Biochemist: The target is a host attachment protein from a Bdellovibrionales bacterium, or possibly one domain of it, and the binder is a 76-residue minibinder.

Target: MLEKLTWVVVADESQAKVFSYLHLHKGLDFKTCLAFPEGQDKIHEFTTERPTRKNYTQTHKHTSAGEVDVEHQLSQQFAKEVAEYLDQARTAKKFEELVIIAPPKFLGDLRAKLSTGTAKVVKATINKELTHAPTEEVMKQVEAL

Starting design: MSERERIIALMLRAIRRNAEYLTPEELELVSVTPLFAKNGNYIYRFDMRYGYVFRGKYIDGRLIIELLTPEEIAQQ

Backbone model:
Amino acid sequence: MLEKLTWVVVADESQAKVFSYLHLHKGLDFKTCLAFPEGQDKIHEFTTERPTRKNYTQTHKHTSAGEVDVEHQLSQQFAKEVAEYLDQARTAKKFEELVIIAPPKFLGDLRAKLSTGTAKVVKATINKELTHAPTEEVMKQVEAL
Amino acid sequence: MSERERIIALMLRAIRRNAEYLTPEELELVSVTPLFAKNGNYIYRFDMRYGYVFRGKYIDGRLIIELLTPEEIAQQ
Repeated sequence: MLEKLTWVVVADESQAKVFSYLHLHKGLDFKTCLAFPEGQDKIHEFTTERPTRKNYTQTHKHTSAGEVDVEHQLSQQFAKEVAEYLDQARTAKKFEELVIIAPPKFLGDLRAKLSTGTAKVVKATINKELTHAPTEEVMKQVEAL
Repeated sequence: MSERERIIALMLRAIRRNAEYLTPEELELVSVTPLFAKNGNYIYRFDMRYGYVFRGKYIDGRLIIELLTPEEIAQQ
């Protein structure tokens, strides 16, 4: 058993999965998922009371120039939410070290939002899109560090 | 299907998708406890077989699924 409790965050612009890793046990235990409810069927439709979100999405698809700005703003907001979650968990002593796995753009956004205290405990980063990968693949990437 | 039921179903789908390393028996639902439900925002506690407890939050269109530790379970 290593002397430090490590969390592994696997994230992209739409979701973040948080696992605890016990090196001597060579396993990932799920802790938290933060997500936009993308890909939802009837729930997504019925939980959005304002048609503005649907209209906004349709408008976004119709205006290519604005698509990049909106996508960037949503990514920044999600990165902030993930960073705040991690800071609260760190302050509550839920982990001592952090590994972040994310595609390069989102990794940059997330790292920019981390508190100084949380940034100091980032042990490693992996520039990959693994939010849809099996937990076994995530574990292999962490163990190869 | 009521809004409550649809939110519970959304949370259960997210639990099963994100805790894929657990078996179907370990993810067998025992009970659902409402902790908060107001203005389209919901928090539910999901007790599973063998003592796994998840907390689902649906707040302002954001979904958060948490697996609770024994300490966190005791604090509820």

How does the binder sit?

Structural biologist: Its fourth strand pairs with a target strand, the backbones of binder L63, I65 and L67 hydrogen-bonding to target A35, C33 and K31. Binder N18, Y21, F54, I65 and L67 gather around target F30. Binder R62 and E72 form salt bridges with target E81 and K94, while the first helix reaches target I43. All the structures and binding outcomes here come from computation, not from measurement. Each variant is compared with the parent sequence, the best design up to that point.

Biochemist: What does E3P/E20S do?

Structural biologist: The pair is predicted to be tolerated, ranking about level, and is not kept. In the first helix, binder P3 grazes target I43, where E3 had no lasting contact. In a binder loop, E20 hydrogen-bonds to target T135, including its backbone, and the shorter serine gives that up. Either those bonds are dispensable here or the proline offsets their loss.

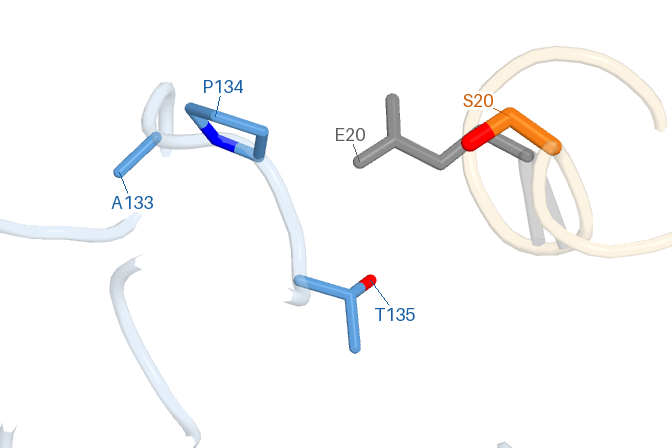
E20S near target A133, P134 and T135, with the old side chain gray, the new one orange and target residues blue. These views use one predicted model apiece and draw its polar contacts as dashes; the text goes by what most predictions agree on, which may be fewer bonds.

Biochemist: And I65Y, in the fourth strand?

Structural biologist: It is predicted to be severely damaging. Binder I65 rests against target F30 and pairs with the backbone of target C33, but with tyrosine the binder cannot be placed reliably. A large ring with a polar tip probably does not fit between the partners.

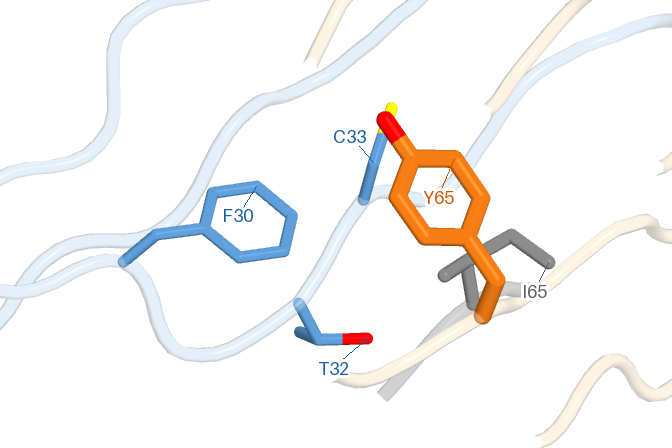
I65Y with target F30, T32 and C33.

Biochemist: What about its neighbor, E66A?

Structural biologist: The modelled interaction gets weaker. Binder E66 lies against target T32, whereas alanine only brushes target C33. The binder shifts, F54 and I65 come away from target F30, and Y21 loses its hydrogen bond to that residue's backbone. The longer side chain may help keep the strand seated.

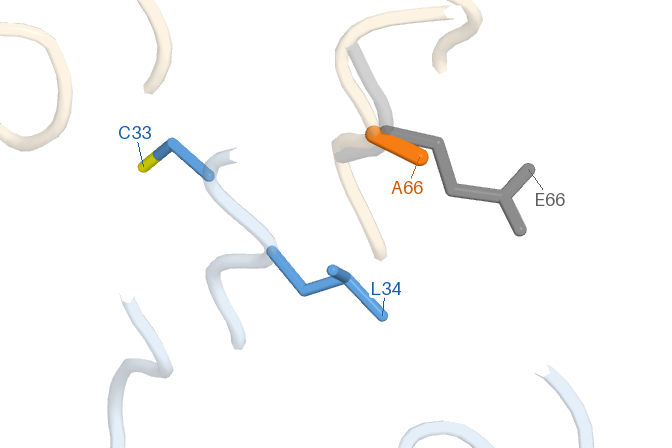
E66A with target C33 and L34, the old binder overlaid on the new pose.

Biochemist: How does N18S fare, in the first helix?

Structural biologist: It is predicted to bind more tightly and becomes the parent sequence. Binder N18 touches target F30 and C33, while serine touches only F30. Binder E66 also leaves target T32, so that contact seems inessential. Lost contacts do not explain a gain, but a smaller side chain may relieve crowding.

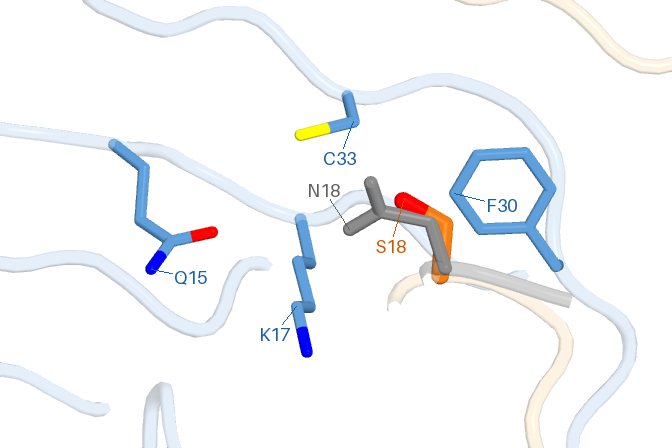
N18S with target Q15, K17, F30 and C33.

Biochemist: What happens with E20Q?

Structural biologist: It ranks lower. The binder's glutamine hydrogen-bonds to the backbone of target A133 instead of holding T135. A carboxylate may suit the start of that target helix better than a neutral amide, although the tolerated serine variant shows that the charge is not always needed.

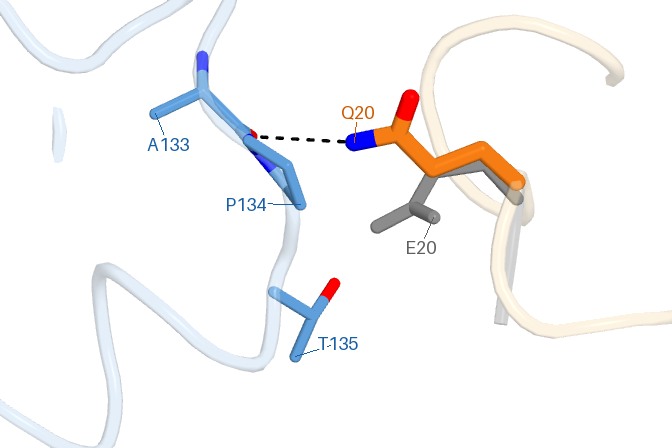
E20Q with target A133, P134 and T135.

Biochemist: And S18I/R62F together?

Structural biologist: They are predicted to impair binding. Binder I18 reaches target C33 as well as F30. In the fourth strand, F62 lies against target F36, F78 and E81 but cannot make arginine's salt bridge with E81. Binder I64 gains contact with target L34, while E20 and Y21 lose their hydrogen bonds to target T135 and F30. The added nonpolar contact apparently does not compensate, though neither replacement can be blamed alone.

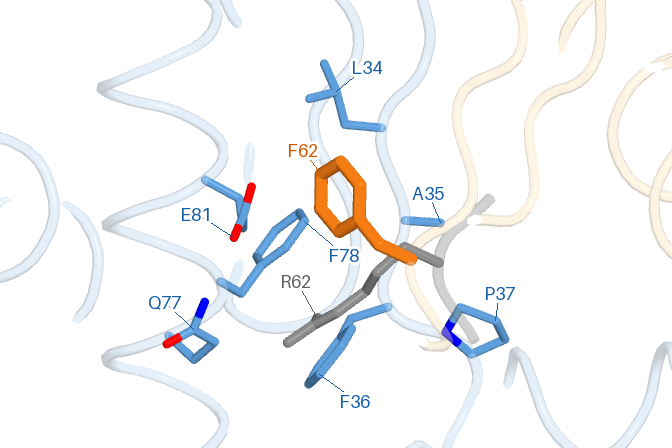
R62F with target residues including F36, F78 and E81.

Biochemist: What does L63V do in that strand?

Structural biologist: This variant is predicted to bind far more weakly. Valine keeps the backbone bond to target A35 and adds contact with target P37, and binder R17 gains a hydrogen bond with target K17. However, binder E20 and Y21 again lose their hydrogen bonds. Branching close to the backbone may alter how the binder sits, with effects reaching that loop.

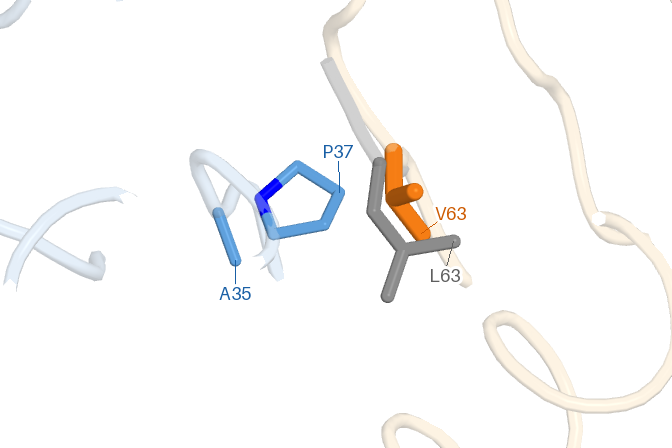
L63V with target A35 and P37.

Biochemist: What about Y58F/E72D?

Structural biologist: The modelled interaction weakens. In the binder's third strand, Y58 rests on target P37, whereas phenylalanine, lacking the hydroxyl, lies against target I43 and T47. In the second helix, E72 only just reaches target K94 in this parent sequence, and the shorter aspartate makes no lasting contact. Either change could be responsible.

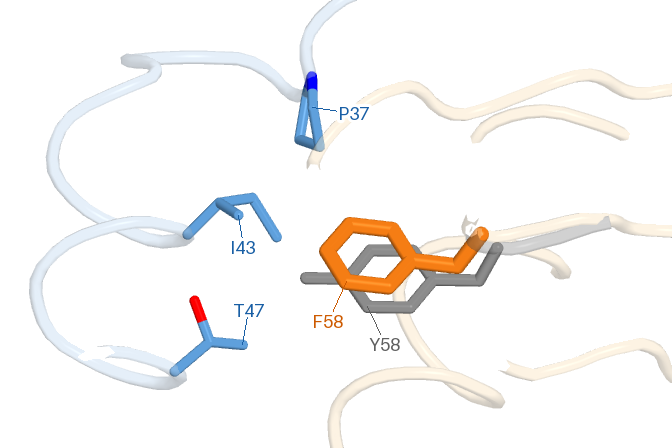
Y58F with target P37, I43 and T47.

Biochemist: And E72W alone?

Structural biologist: It ranks much lower, with no dependable placement of the binder. Losing the faint contact between binder E72 and target K94 hardly explains that. A bulky aromatic ring may simply be ill suited to this polar edge.

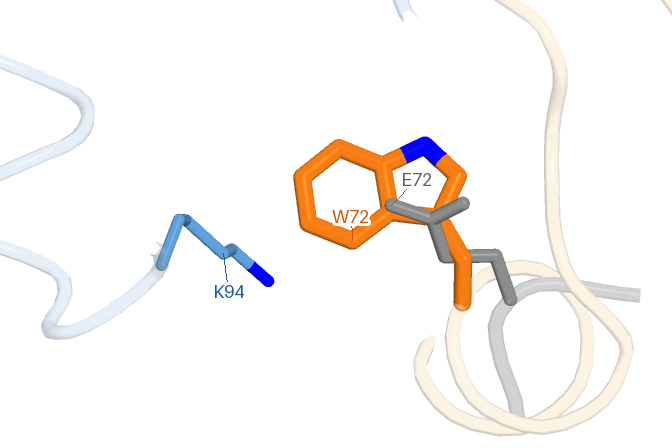
E72W with target K94.

Biochemist: How does L63M compare?

Structural biologist: It is predicted to be damaging. The binder's backbone bond to target A35 is unchanged, so the contacts offer no explanation. Since both branched valine and flexible methionine rank below leucine, its particular shape may support the strand.

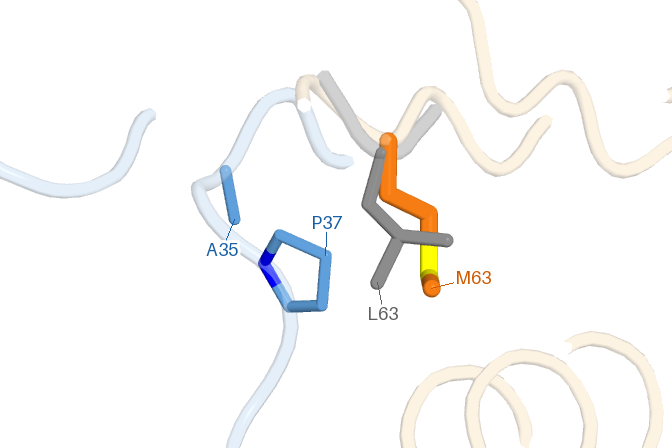
L63M with target A35 and P37.

Biochemist: What comes of A14Q/I64L?

Structural biologist: The combination is predicted to be advantageous and is carried forward with S18. In the first helix, binder A14 has no persistent contact, but glutamine is long enough to hydrogen-bond to target Q15 and lie against C33. In the fourth strand, I64 only skims target T32, C33 and L34, while leucine settles against T32 and L34. Both look useful, but their contributions cannot be separated.

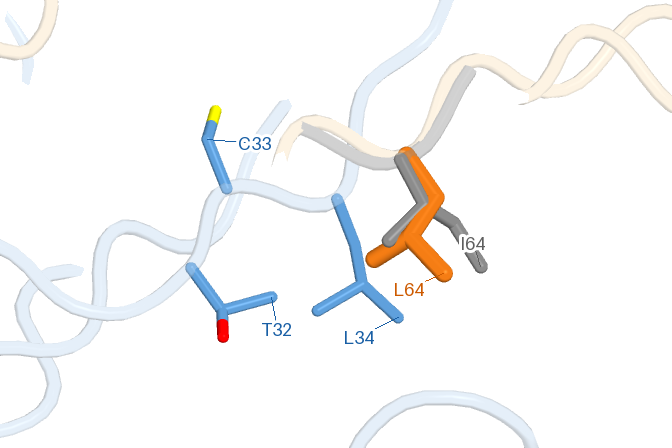
I64L with target T32, C33 and L34.

Biochemist: And F54R, in the third strand?

Structural biologist: It is predicted to impair binding severely. Binder F54 meets the ring of target F30, and with arginine the arrangement of the complex becomes uncertain. Putting a charge into that nonpolar cluster is probably costly.

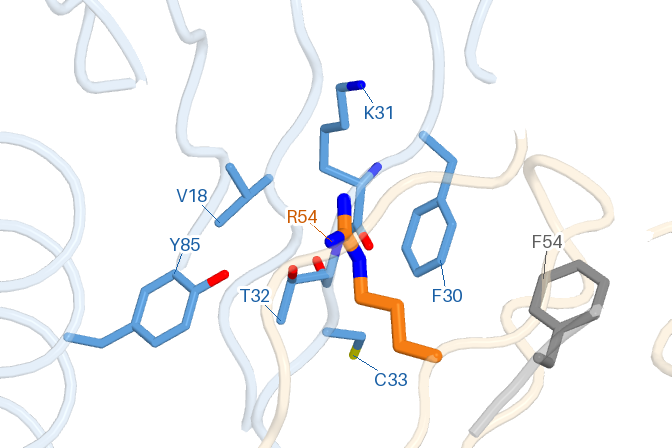
F54R with target residues including F30, T32 and C33, the variant overlaid on the earlier design's pose.

Biochemist: What does E20Q do in this parent sequence?

Structural biologist: Again it is predicted to bind more weakly. The binder's glutamine only grazes target A133, P134 and T135, without glutamate's hydrogen bonds, and neighboring Y21 loses its contact with target T135. Glutamine thus seems a poor substitute in both backgrounds.

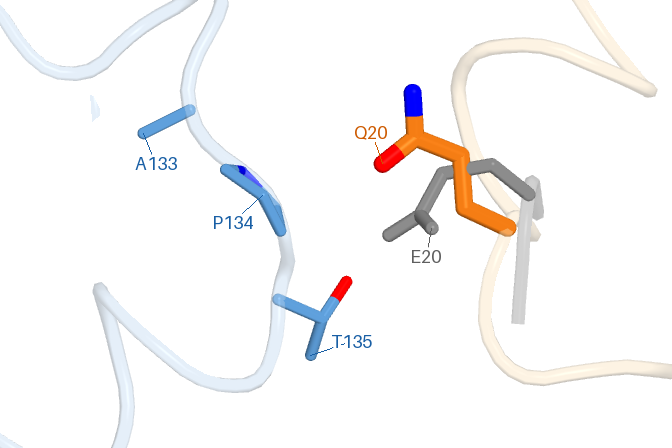
E20Q beside target A133, P134 and T135.

Biochemist: What about Y21H/Y58F?

Structural biologist: That pair ranks lower. Binder Y21 hydrogen-bonds to the backbone of target F30 and lies against F30 and T135, while the smaller histidine scarcely reaches F30. Binder F58 keeps tyrosine's contact with target P37, and E72 gains a salt bridge with target K94. The contacts point toward position 21, but Y58F appears in both this weaker variant and an earlier one, so it may contribute.

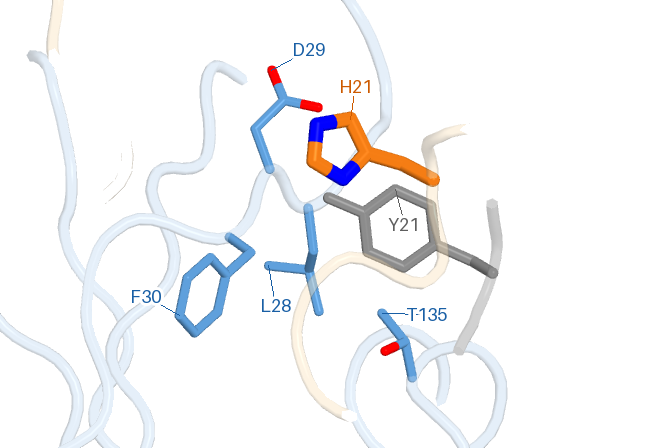
Y21H with target L28, D29, F30 and T135.

Biochemist: And the reversal, S18N?

Structural biologist: The modelled interaction gets weaker. The binder's asparagine touches target K17 and C33 as well as F30, and E72 bridges to target K94, but binder Q14 loses contact with target C33. Serine ranks above asparagine in both backgrounds, which suggests that space here is limited.

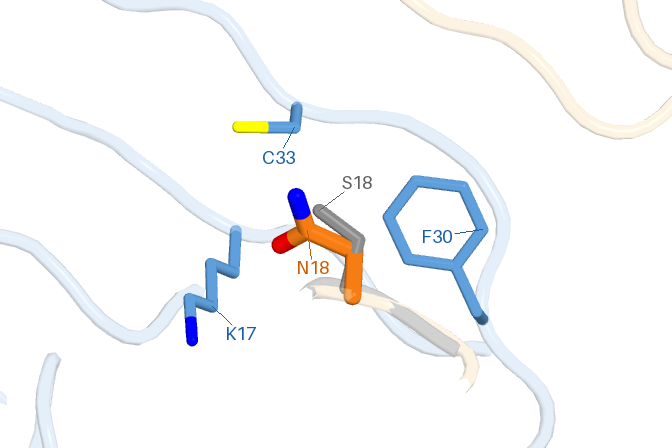
S18N with target K17, F30 and C33.

Biochemist: How does G61Q/R62S do?

Structural biologist: It is predicted to be highly damaging. Binder Q61, in the loop before the fourth strand, lies against target F36, which glycine only brushes. S62 hydrogen-bonds to target E81, but arginine's salt bridge and contact with target F36 are gone. The binder moves: L64 meets target Y85, I65 leaves target F30, and Y21 loses its bond to F30 and its contact with T135. The loss of glycine's flexibility, arginine's charge and reach, or both could be responsible.

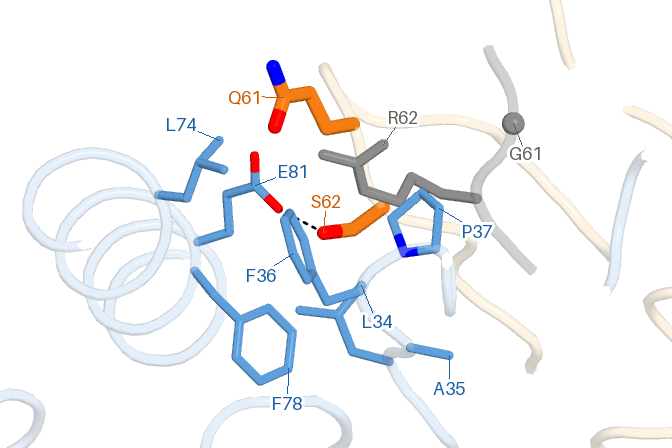
G61Q/R62S with target residues including F36, P37 and E81.

Biochemist: What happens with Q14R?

Structural biologist: It is predicted to impair binding. The binder's arginine still hydrogen-bonds to target Q15 and also reaches the backbone of target F36, but gives up glutamine's contact with target C33. Binder E72 bridges to target K94 here too, without rescuing the variant. Glutamine may fit more snugly, and a positive charge near target K17 could be unfavorable.

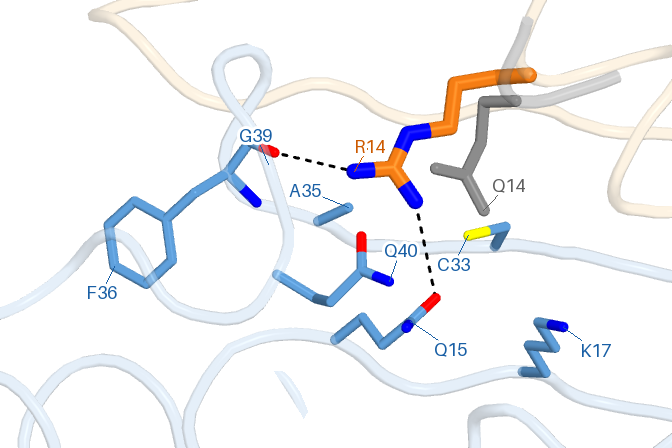
Q14R with target residues including Q15, K17, C33 and F36.

Biochemist: And L67K, in the fourth strand?

Structural biologist: It is predicted to improve binding and is kept. Like leucine, the binder's lysine rests against target F30 and pairs with the backbone of K31, but it adds a salt bridge with target D29. Binder Y21 also gains a hydrogen bond to D29. Lysine's hydrocarbon stem probably preserves the packing while its charged tip reaches the acid.

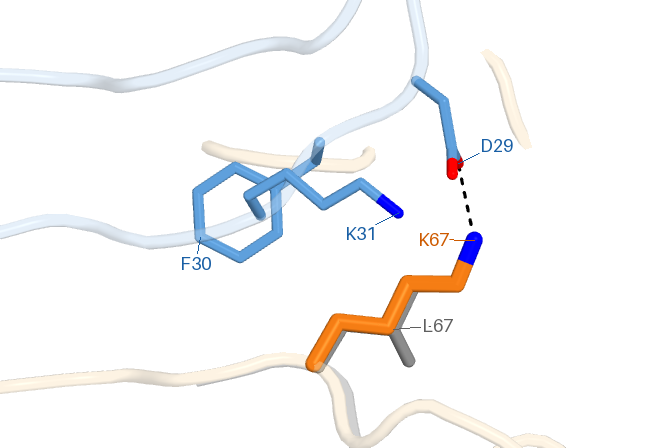
L67K with target D29, F30 and K31.

Biochemist: Which design comes out best overall?

Structural biologist: The one carrying A14Q/N18S/I64L/L67K. It ranks far above the starting design, and its interface is predicted with confidence.

Final design: MSERERIIALMLRQIRRSAEYLTPEELELVSVTPLFAKNGNYIYRFDMRYGYVFRGKYIDGRLLIEKLTPEEIAQQ

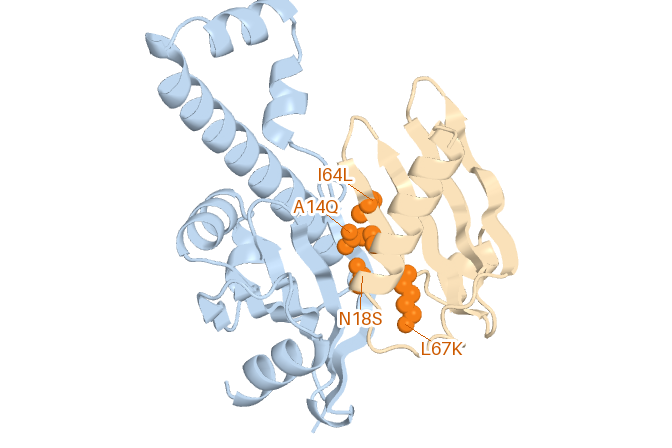
The whole final complex, with the target pale blue, the binder pale orange and side chains that differ from the start shown as orange spheres.

Biochemist: So what does this target want from a binder?

Structural biologist: The predictions favor a strand paired with the backbone of target K31, C33 and A35, and close packing around target F30. On the binder, that means leucine at 63, isoleucine at 65, phenylalanine at 54 and a small serine at 18. Position 67 does best with lysine, which covers target F30 and reaches D29, and position 66 prefers glutamate to alanine.

Around that center, they favor binder Q14 facing target Q15 and L64 against target L34, whose predicted benefit is seen only jointly. Binder Y21 by target D29 and F30, Y58 by target P37, and G61 with R62 near target F36 and E81 look worth keeping, though that evidence also comes from paired replacements. At binder position 20, glutamate facing target T135 is preferred to glutamine, while serine is tolerated alongside P3.

They disfavor bulky rings at binder positions 65 and 72, arginine at 54 or 14, and valine or methionine at 63. Extra contacts alone are a poor guide: the variants predicted to bind more tightly preserve the strand pairing and the cluster around target F30, and refine the fit beside them.